Scientist: The target is a peroxiredoxin family protein from the Asgard group.

Target sequence: MSDDSKSDSQQPLNVGDPAPDFHLMASDNAECDLSDLKGEVVVLVFFSETFSEYTTEQVKMFAKLHRSLKRDHVNVIGVVTEPMTTIDTLVDEEQVPFRILCDFDRVVVQEFGVLAQHIDGLTMVPRPSVFVIDKRGVIIYRWLGEDHEIQPDIEEIAQVARAAL

Starting minibinder: SESEESEESEEDYEELIEALKALIKAFYDGKISAFELFRLANELMKDFFKKQGKHASPEERDALYAVFLEVIEEKNAQ

Computed backbone of the complex, before any changes:
Amino acid sequence: MSDDSKSDSQQPLNVGDPAPDFHLMASDNAECDLSDLKGEVVVLVFFSETFSEYTTEQVKMFAKLHRSLKRDHVNVIGVVTEPMTTIDTLVDEEQVPFRILCDFDRVVVQEFGVLAQHIDGLTMVPRPSVFVIDKRGVIIYRWLGEDHEIQPDIEEIAQVARAAL
Amino acid sequence: SESEESEESEEDYEELIEALKALIKAFYDGKISAFELFRLANELMKDFFKKQGKHASPEERDALYAVFLEVIEEKNAQ
């Protein structure tokens, strides 16, 4: 089995599960609560780290997705486990148009079951992953990355998000 | 030997520190951006631990980032 949830004794959440609420500080220095987004579709993206070419590529992909779905009130939201100031550096350098949340304490990544003990030279970082959460707070799509080489299918994610409107 | 292995580990650590100092200097000289400073330093750290058959821990990454955040703040205050 290639799913890291088995090695961490926690499994990633499944399609059909309610998404746990979270309360995190965002890159715009505002708090972000998942419960405040009920009634809207959320694309939740977990990034393993801020300062890599793999993450930079992901951010650009999800920036385009965000712009394409913004009129439909789909929220693209990133999550990392690094300090807010490193997130601010990424957001400023890449002009990231969506919020990135600081899960420094790893509470949210653990609740979603995506905290990797070991992945590609790192420990205790989120595995690359995407969840689409519908208007009622239910997970309707899940992508789980195995490494820092393969990216998710952005067109598939867009189709799922639009279908949930 | 243990003494030779200890001396080799200290040399590898010192090489990492010298490379990080070179990156900091490049940042101060305006040759690389703050983002490039973090990205290149992160790769040096990961390569360092990879040579030892290890993975970089959050504590090691946080310590590195704390140093560079101070460097960036100091330069921006100029």
């Amino acid at each position: 089995m290639s799913d890291d949830s088995k090695s961490d004794s926690q499994q990633p959440l499944n399609v059909g599960d309610p998404a746990p609420d979270f309360h995190l500080m965002a890159s715009d220095n505002a708090e972000c609560d998942l419960s405040d987004l009920k009634g809207e579709v959320v694309v939740l993206v977990f990034f393993s780290e801020t300062f890599s070419e793999y993450t930079t590529e992901q951010v650009k992909m999800f920036a385009k997705l965000h712009r394409s779905l913004k009129r439909d009130h789909v929220n693209v939201i990133g999550v990392v486990t690094e300090p807010m100031t490193t997130i601010d550096t990424l957001v400023d350098e890449e002009q990231v148009p969506f919020r990135i949340l600081c899960d420094f304490d790893r509470v949210v990544v653990q609740e979603f079951g995506v905290l990797a003990q070991h992945i590609d030279g790192l420990t205790m970082v989120p595995r690359p992953s995407v969840f689409v959460i519908d208007k009622r707070g239910v997970i309707i799509y899940r992508w789980l990355g195995e490494d820092h080489e393969i990216q998710p299918d952005i067109e598939e994610i867009a189709q799922v998000a639009r279908a949930a409107l | 030997s243990e003494s030779e292995e200890s001396e080799e580990s200290e040399e590898d650590y010192e090489e990492l520190i010298e490379a990080l100092k070179a990156l900091i200097k490049a940042f101060y000289d305006g040759k690389i951006s703050a983002f490039e400073l973090f990205r290149l330093a992160n790769e040096l750290m990961k390569d360092f631990f990879k040579k030892q058959g290890k993975h970089a821990s959050p504590e090691e990454r946080d310590a590195l980032y704390a140093v560079f955040l101070e460097v960036i703040e100091e330069k921006n205050a100029q």

All structures and binding outcomes here are computed, not measured.

What does Arg39Asn do in the binder's third helix?

Colleague: Predicted binding is weaker. Neither design settles into a reliable position on the target, so contacts cannot explain the difference. The starting design remains the template.

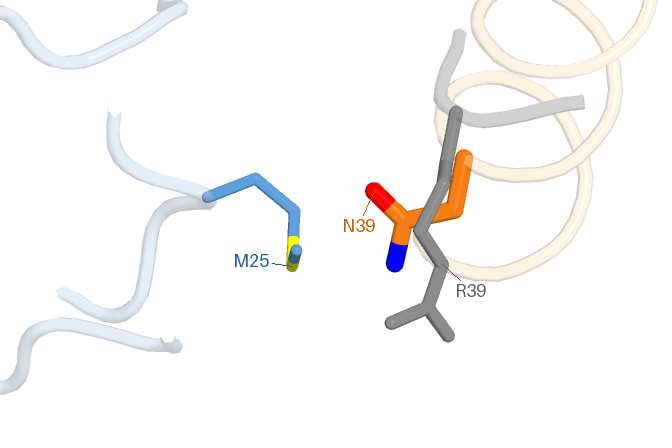
Arg39Asn near target Met25, with the old binder overlaid on the new pose, the old side chain gray, the new orange and the target blue. In every panel, a dashed line is a polar contact in that particular model; the text goes by what most predictions agree on, which may be fewer bonds.

Scientist: And its neighbor, Phe38Leu?

Colleague: That is predicted to be advantageous, and it becomes the template. A credible complex now appears, with Leu38 against the target's Phe51 and Thr89. Leucine keeps the hydrophobic character and may fit where the larger, rigid ring does not.

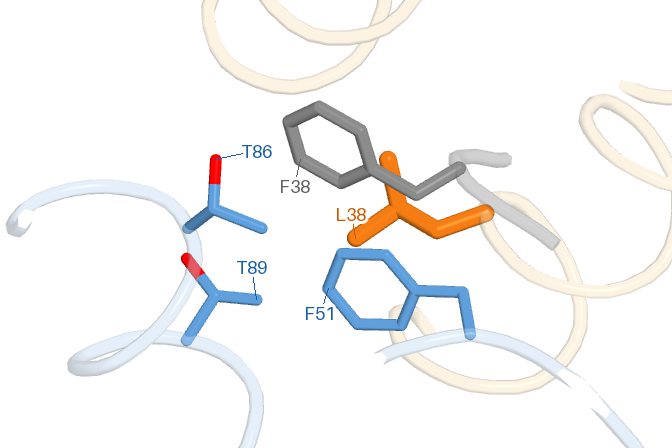
Phe38Leu with target Phe51, Thr86 and Thr89.

Scientist: What about Pro58Asn, in the fourth helix?

Colleague: It is predicted to be tolerated, with no real gain, so proline stays. Pro58 rests on the target's Arg106 and Met124, whereas asparagine hydrogen-bonds to Arg106. Binder His55 also loses its packing on target Leu122, and binder Ala56 its backbone bond to target Thr123. The gain and losses may cancel.

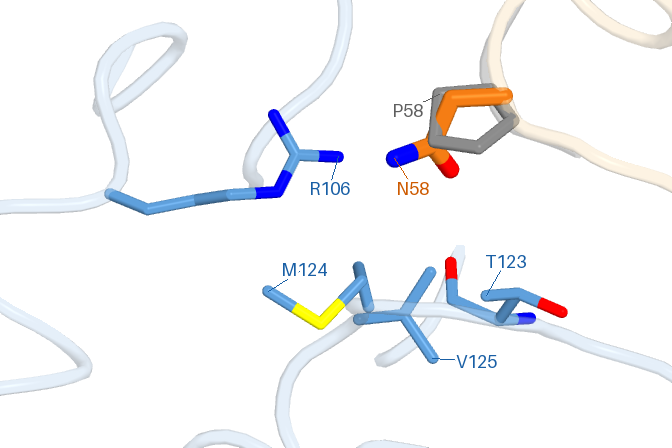
Pro58Asn with target Arg106, Thr123, Met124 and Val125.

Scientist: How does Tyr65Phe fare in that helix?

Colleague: Predicted affinity is much higher, making this the template. Both rings lie against the target's Phe51 and Thr86, and binder Phe35 actually loses contact with target Leu90, so added contacts are not the explanation. Removing the hydroxyl may avoid the cost of burying a polar group without a partner.

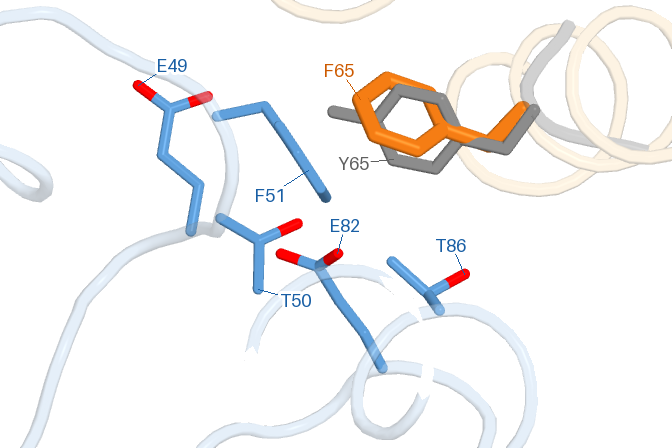
Tyr65Phe with target Glu49, Thr50, Phe51, Glu82 and Thr86.

Scientist: And Leu69Phe, one turn along?

Colleague: Predicted binding is far weaker, so we keep leucine. Either side chain touches the target's Thr85, Thr86 and Thr89, leaving no obvious cause. Perhaps this stretch of target helix accommodates leucine's shape better than a broad ring.

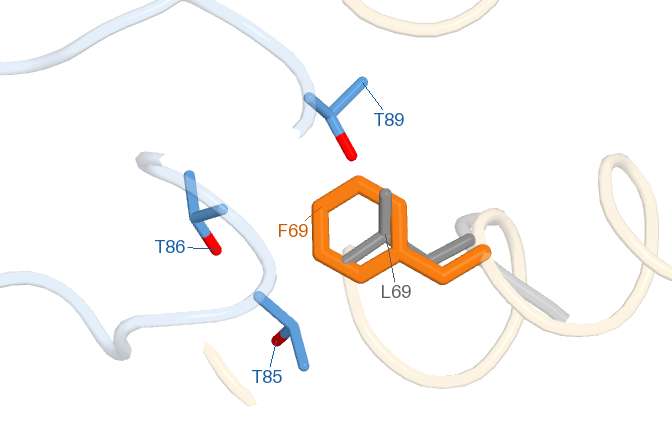
Leu69Phe with target Thr85, Thr86 and Thr89.

Scientist: What happens with Arg39Tyr and Arg61Leu together?

Colleague: The pair is predicted to be very damaging and is dropped. In the template, Arg39 lies against the target's Phe51 and Ser52, while Arg61 forms a salt bridge with target Glu82. The variant has no dependable binding mode. Leucine cannot replace that charge pairing, but either change could be responsible.

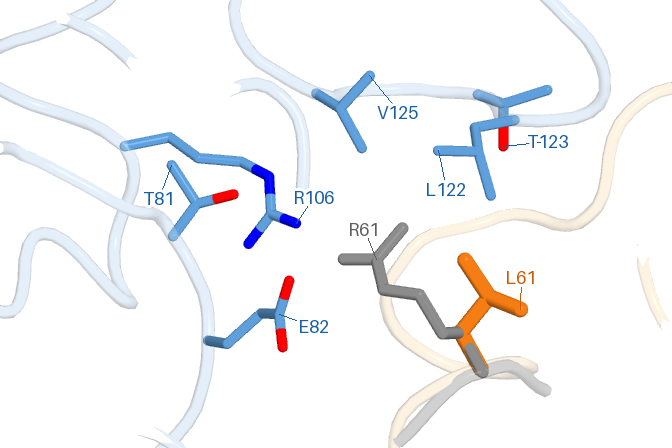
Arg61Leu, overlaid on the earlier design's pose, near target Glu82, Arg106, Leu122 and Thr123.

Scientist: How about Ala34Tyr with Leu69Lys?

Colleague: Predicted affinity is far lower, and the template stands. Binder Ala34 only grazes target Glu93, while binder Leu69 covers the target's threonine patch. With both replaced, the placement becomes uncertain. Tyrosine might crowd the edge, or lysine might put charge where nonpolar packing is needed.

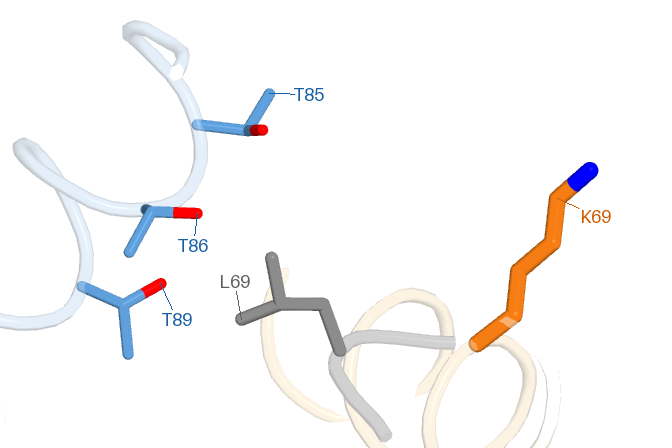
Leu69Lys, overlaid on the earlier design's pose, with target Thr85, Thr86 and Thr89.

Scientist: And Arg39Leu with Lys46Pro, both in the third helix?

Colleague: This variant is predicted to be severely damaging, so it is set aside. No convincing complex remains. The template's Lys46 packs against the target's Glu49 and Leu122 and forms a salt bridge with Glu49. Proline removes the charge and tends to disrupt helices, though replacing Arg39 may contribute too.

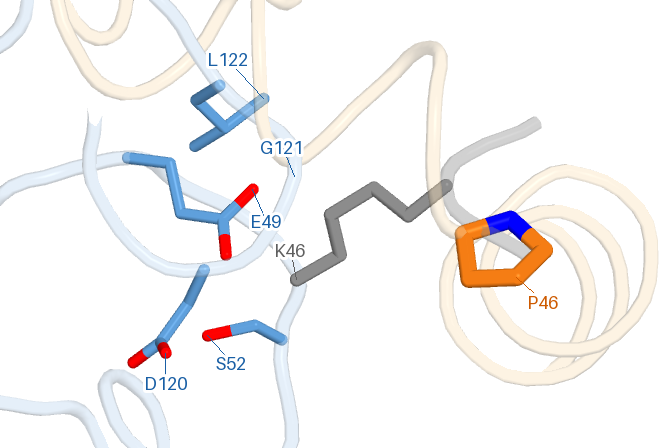
Lys46Pro, overlaid on the earlier design's pose, with target Glu49, Ser52, Asp120, Gly121 and Leu122.

Scientist: What does Arg39Lys do alone?

Colleague: Predicted binding is essentially unchanged, and the template keeps arginine. Lysine still touches target Phe51 but exchanges Ser52 for Glu53. Both side chains are long and positive, which may make them interchangeable here.

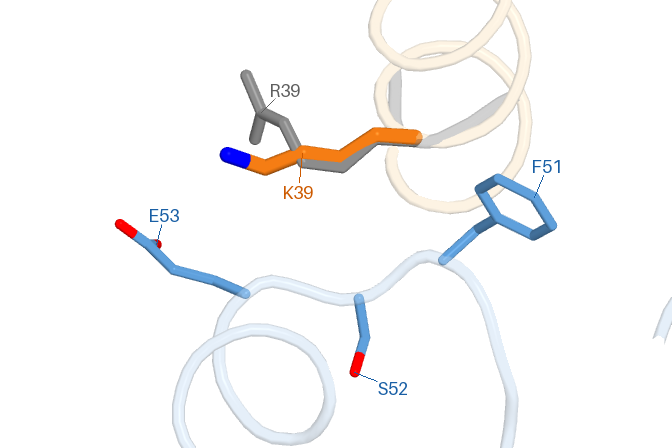
Arg39Lys with target Phe51, Ser52 and Glu53.

Scientist: What about Arg39Gln with Glu43Lys?

Colleague: Predicted binding is stronger, and both changes enter the template. Gln39 retains the packing on target Phe51 and Ser52 and adds a hydrogen bond to Thr56. Binder Glu43 only brushes target Glu53, and Lys43 has no consistent partner, but the charge reversal may suit this acidic surface. Binder Lys46 also gains a salt bridge with target Asp120. Neither change can be credited alone.

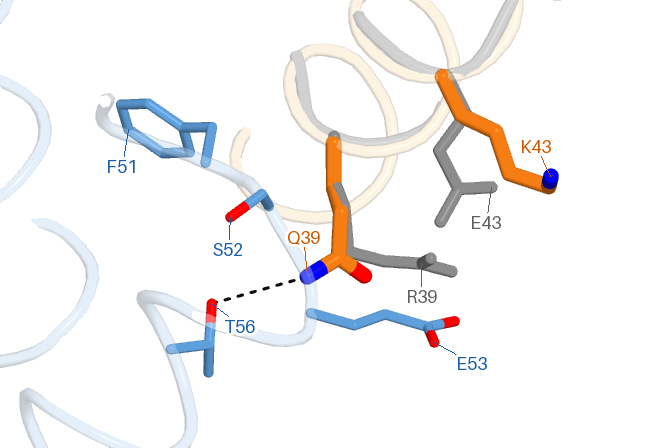
Arg39Gln and Glu43Lys with target Phe51, Ser52, Glu53 and Thr56.

Scientist: How do Asn42His and Phe65Val fare together?

Colleague: Predicted affinity is much lower, so neither is kept. Asn42 hydrogen-bonds to the target's Glu49 and the backbone of Phe51. Histidine touches both but loses the backbone bond. Valine still reaches target Phe51 and Thr86, though it probably fills less space than the ring. Binder Phe35 also trades target Thr56 for Leu90, and binder Lys46 loses its packing on Glu49. Both changes are plausible causes.

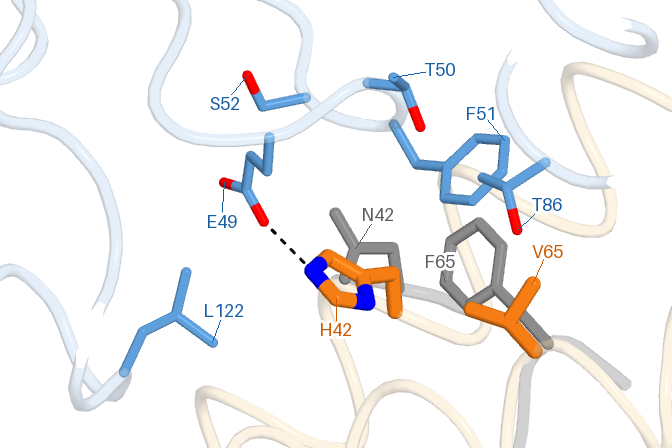
Asn42His and Phe65Val with target Glu49, Thr50, Phe51 and Thr86.

Scientist: And Leu38Ile with Arg61Ser?

Colleague: They are predicted to be highly damaging, and the template stays. The variant cannot be placed reliably. The template's Leu38 touches target Phe51, while its Arg61 forms salt bridges with target Glu49 and Glu82, hydrogen-bonds to Thr50 and leans on Leu122. Serine is too short and lacks the charge for that role, although isoleucine's branching near the backbone could also hurt.

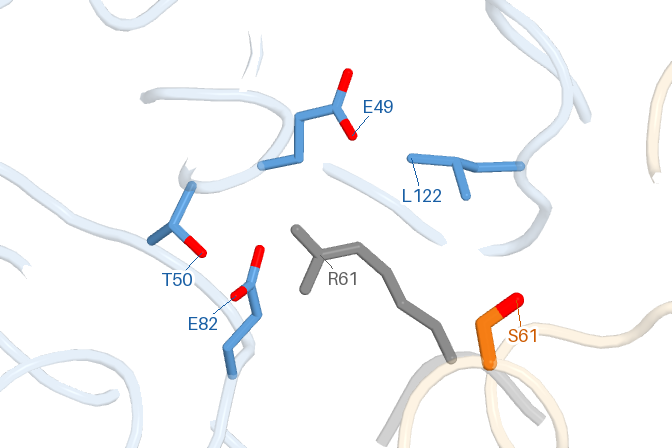
Arg61Ser, overlaid on the earlier design's pose, with target Glu49, Thr50, Glu82 and Leu122.

Scientist: What does Leu69Phe do on the current template?

Colleague: Predicted binding is weaker, so leucine stays. The ring keeps target Thr86 and Thr89 but loses Thr85. Binder Gln39 gains a hydrogen bond to the backbone of target Ser52 and packing on Glu53, apparently without compensating. Both templates suggest a poorer fit for the ring.

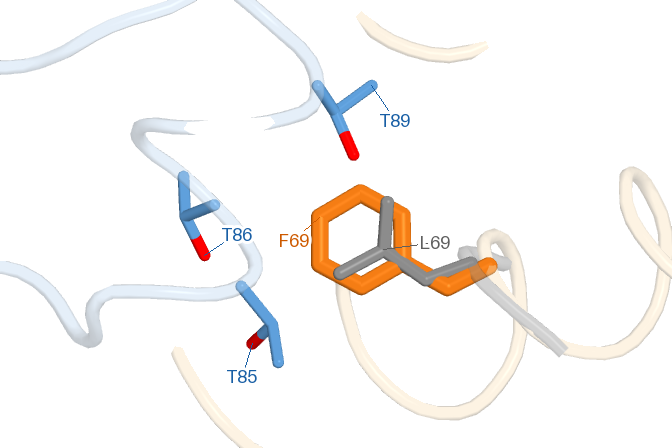
Leu69Phe on the updated template, with target Thr85, Thr86 and Thr89.

Scientist: And Phe35Ile combined with Leu69Phe?

Colleague: Predicted affinity is lower than the template's, and the pair is discarded. Phe35 spans the target's Phe51, Thr56, Glu93 and Glu94, while isoleucine reaches only the glutamates. Phe69 trades target Thr85 for Phe51. Binder Asp62 approaches the like-charged target Glu82, and binder Lys46 and Lys50 lose some packing. Since Leu69Phe is predicted to be damaging alone, Phe35Ile's effect is unclear.

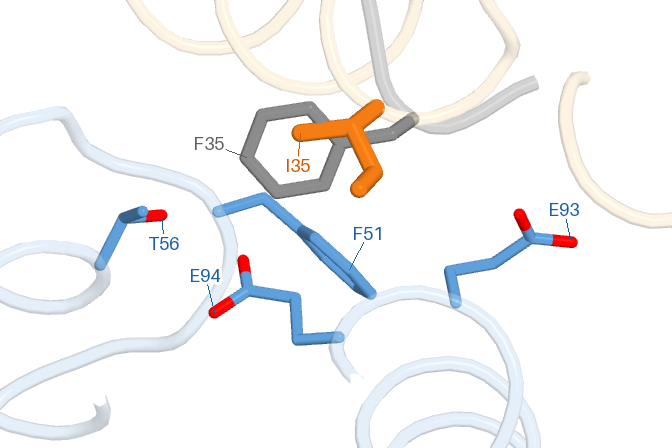
Phe35Ile with target Phe51, Thr56, Glu93 and Glu94.

Scientist: What about Gln39Lys with His55Pro, in the loop between the third and fourth helices?

Colleague: Predicted binding is much weaker, and neither carries forward. Lys39 gains a salt bridge with target Glu53 but gives up glutamine's contacts with Phe51, Ser52 and Thr56. Pro55 keeps target Gly121, Leu122 and Thr123 but loses His118, and binder Lys46 and Lys50 lose their salt bridges with target Asp120. Lysine at 39 is tolerated in an earlier template, so proline may be distorting the loop, but the changes are not separated here.

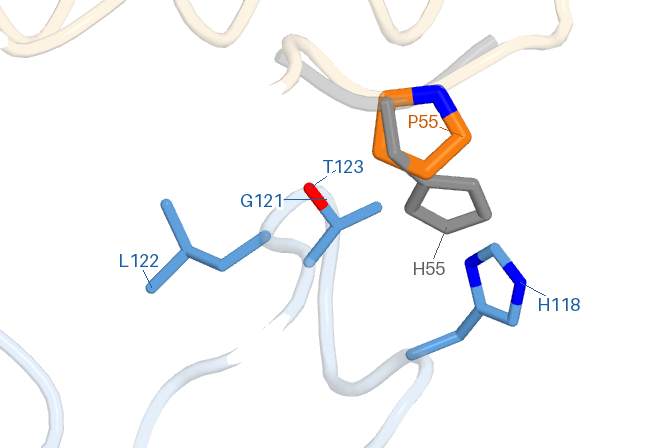
His55Pro with target His118, Gly121, Leu122 and Thr123.

Scientist: Which design comes out best overall?

Colleague: The one carrying Phe38Leu, Arg39Gln, Glu43Lys and Tyr65Phe. Its predicted binding is far stronger than the starting design's, with a confidently modelled interface.

Final minibinder: SESEESEESEEDYEELIEALKALIKAFYDGKISAFELLQLANKLMKDFFKKQGKHASPEERDALFAVFLEVIEEKNAQ

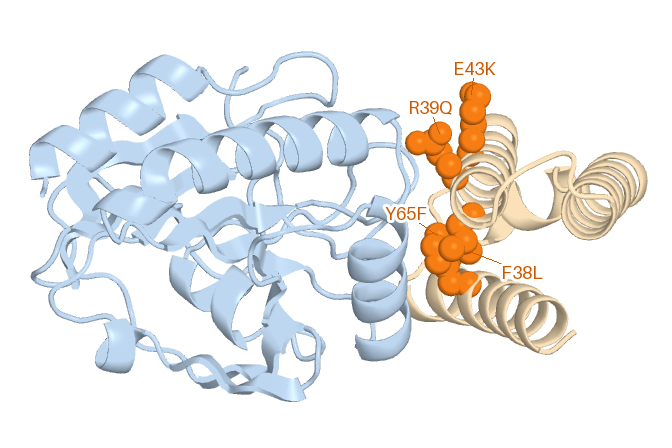
The final complex, with the target pale blue, the binder pale orange and side chains that differ from the start as orange spheres.

Scientist: What does this target want from a binder?

Colleague: The predictions favor nonpolar packing around the target's Phe51 and neighboring threonines, supplied by binder Phe35, Leu38, Phe65 and Leu69. Shape matters: leucine does better than phenylalanine at 38 and 69, while 65 prefers a ring without a hydroxyl.

Around that core, they favor positive side chains facing the target's acids: binder Arg61 toward Glu49 and Glu82, Lys46 toward Glu49 and Asp120, and Lys50 toward Asp120. Binder Gln39, accompanied by Lys43, adds a hydrogen bond, as does binder Asn42. The binder's His55 and Ala56 hold the target loop around Thr123.

Avoid phenylalanine at 38 or 69 and tyrosine at 65. The predictions also discourage replacing Arg61, shrinking Phe65, charging position 69 or placing proline at 46 or 55, though those warnings rest only on paired changes.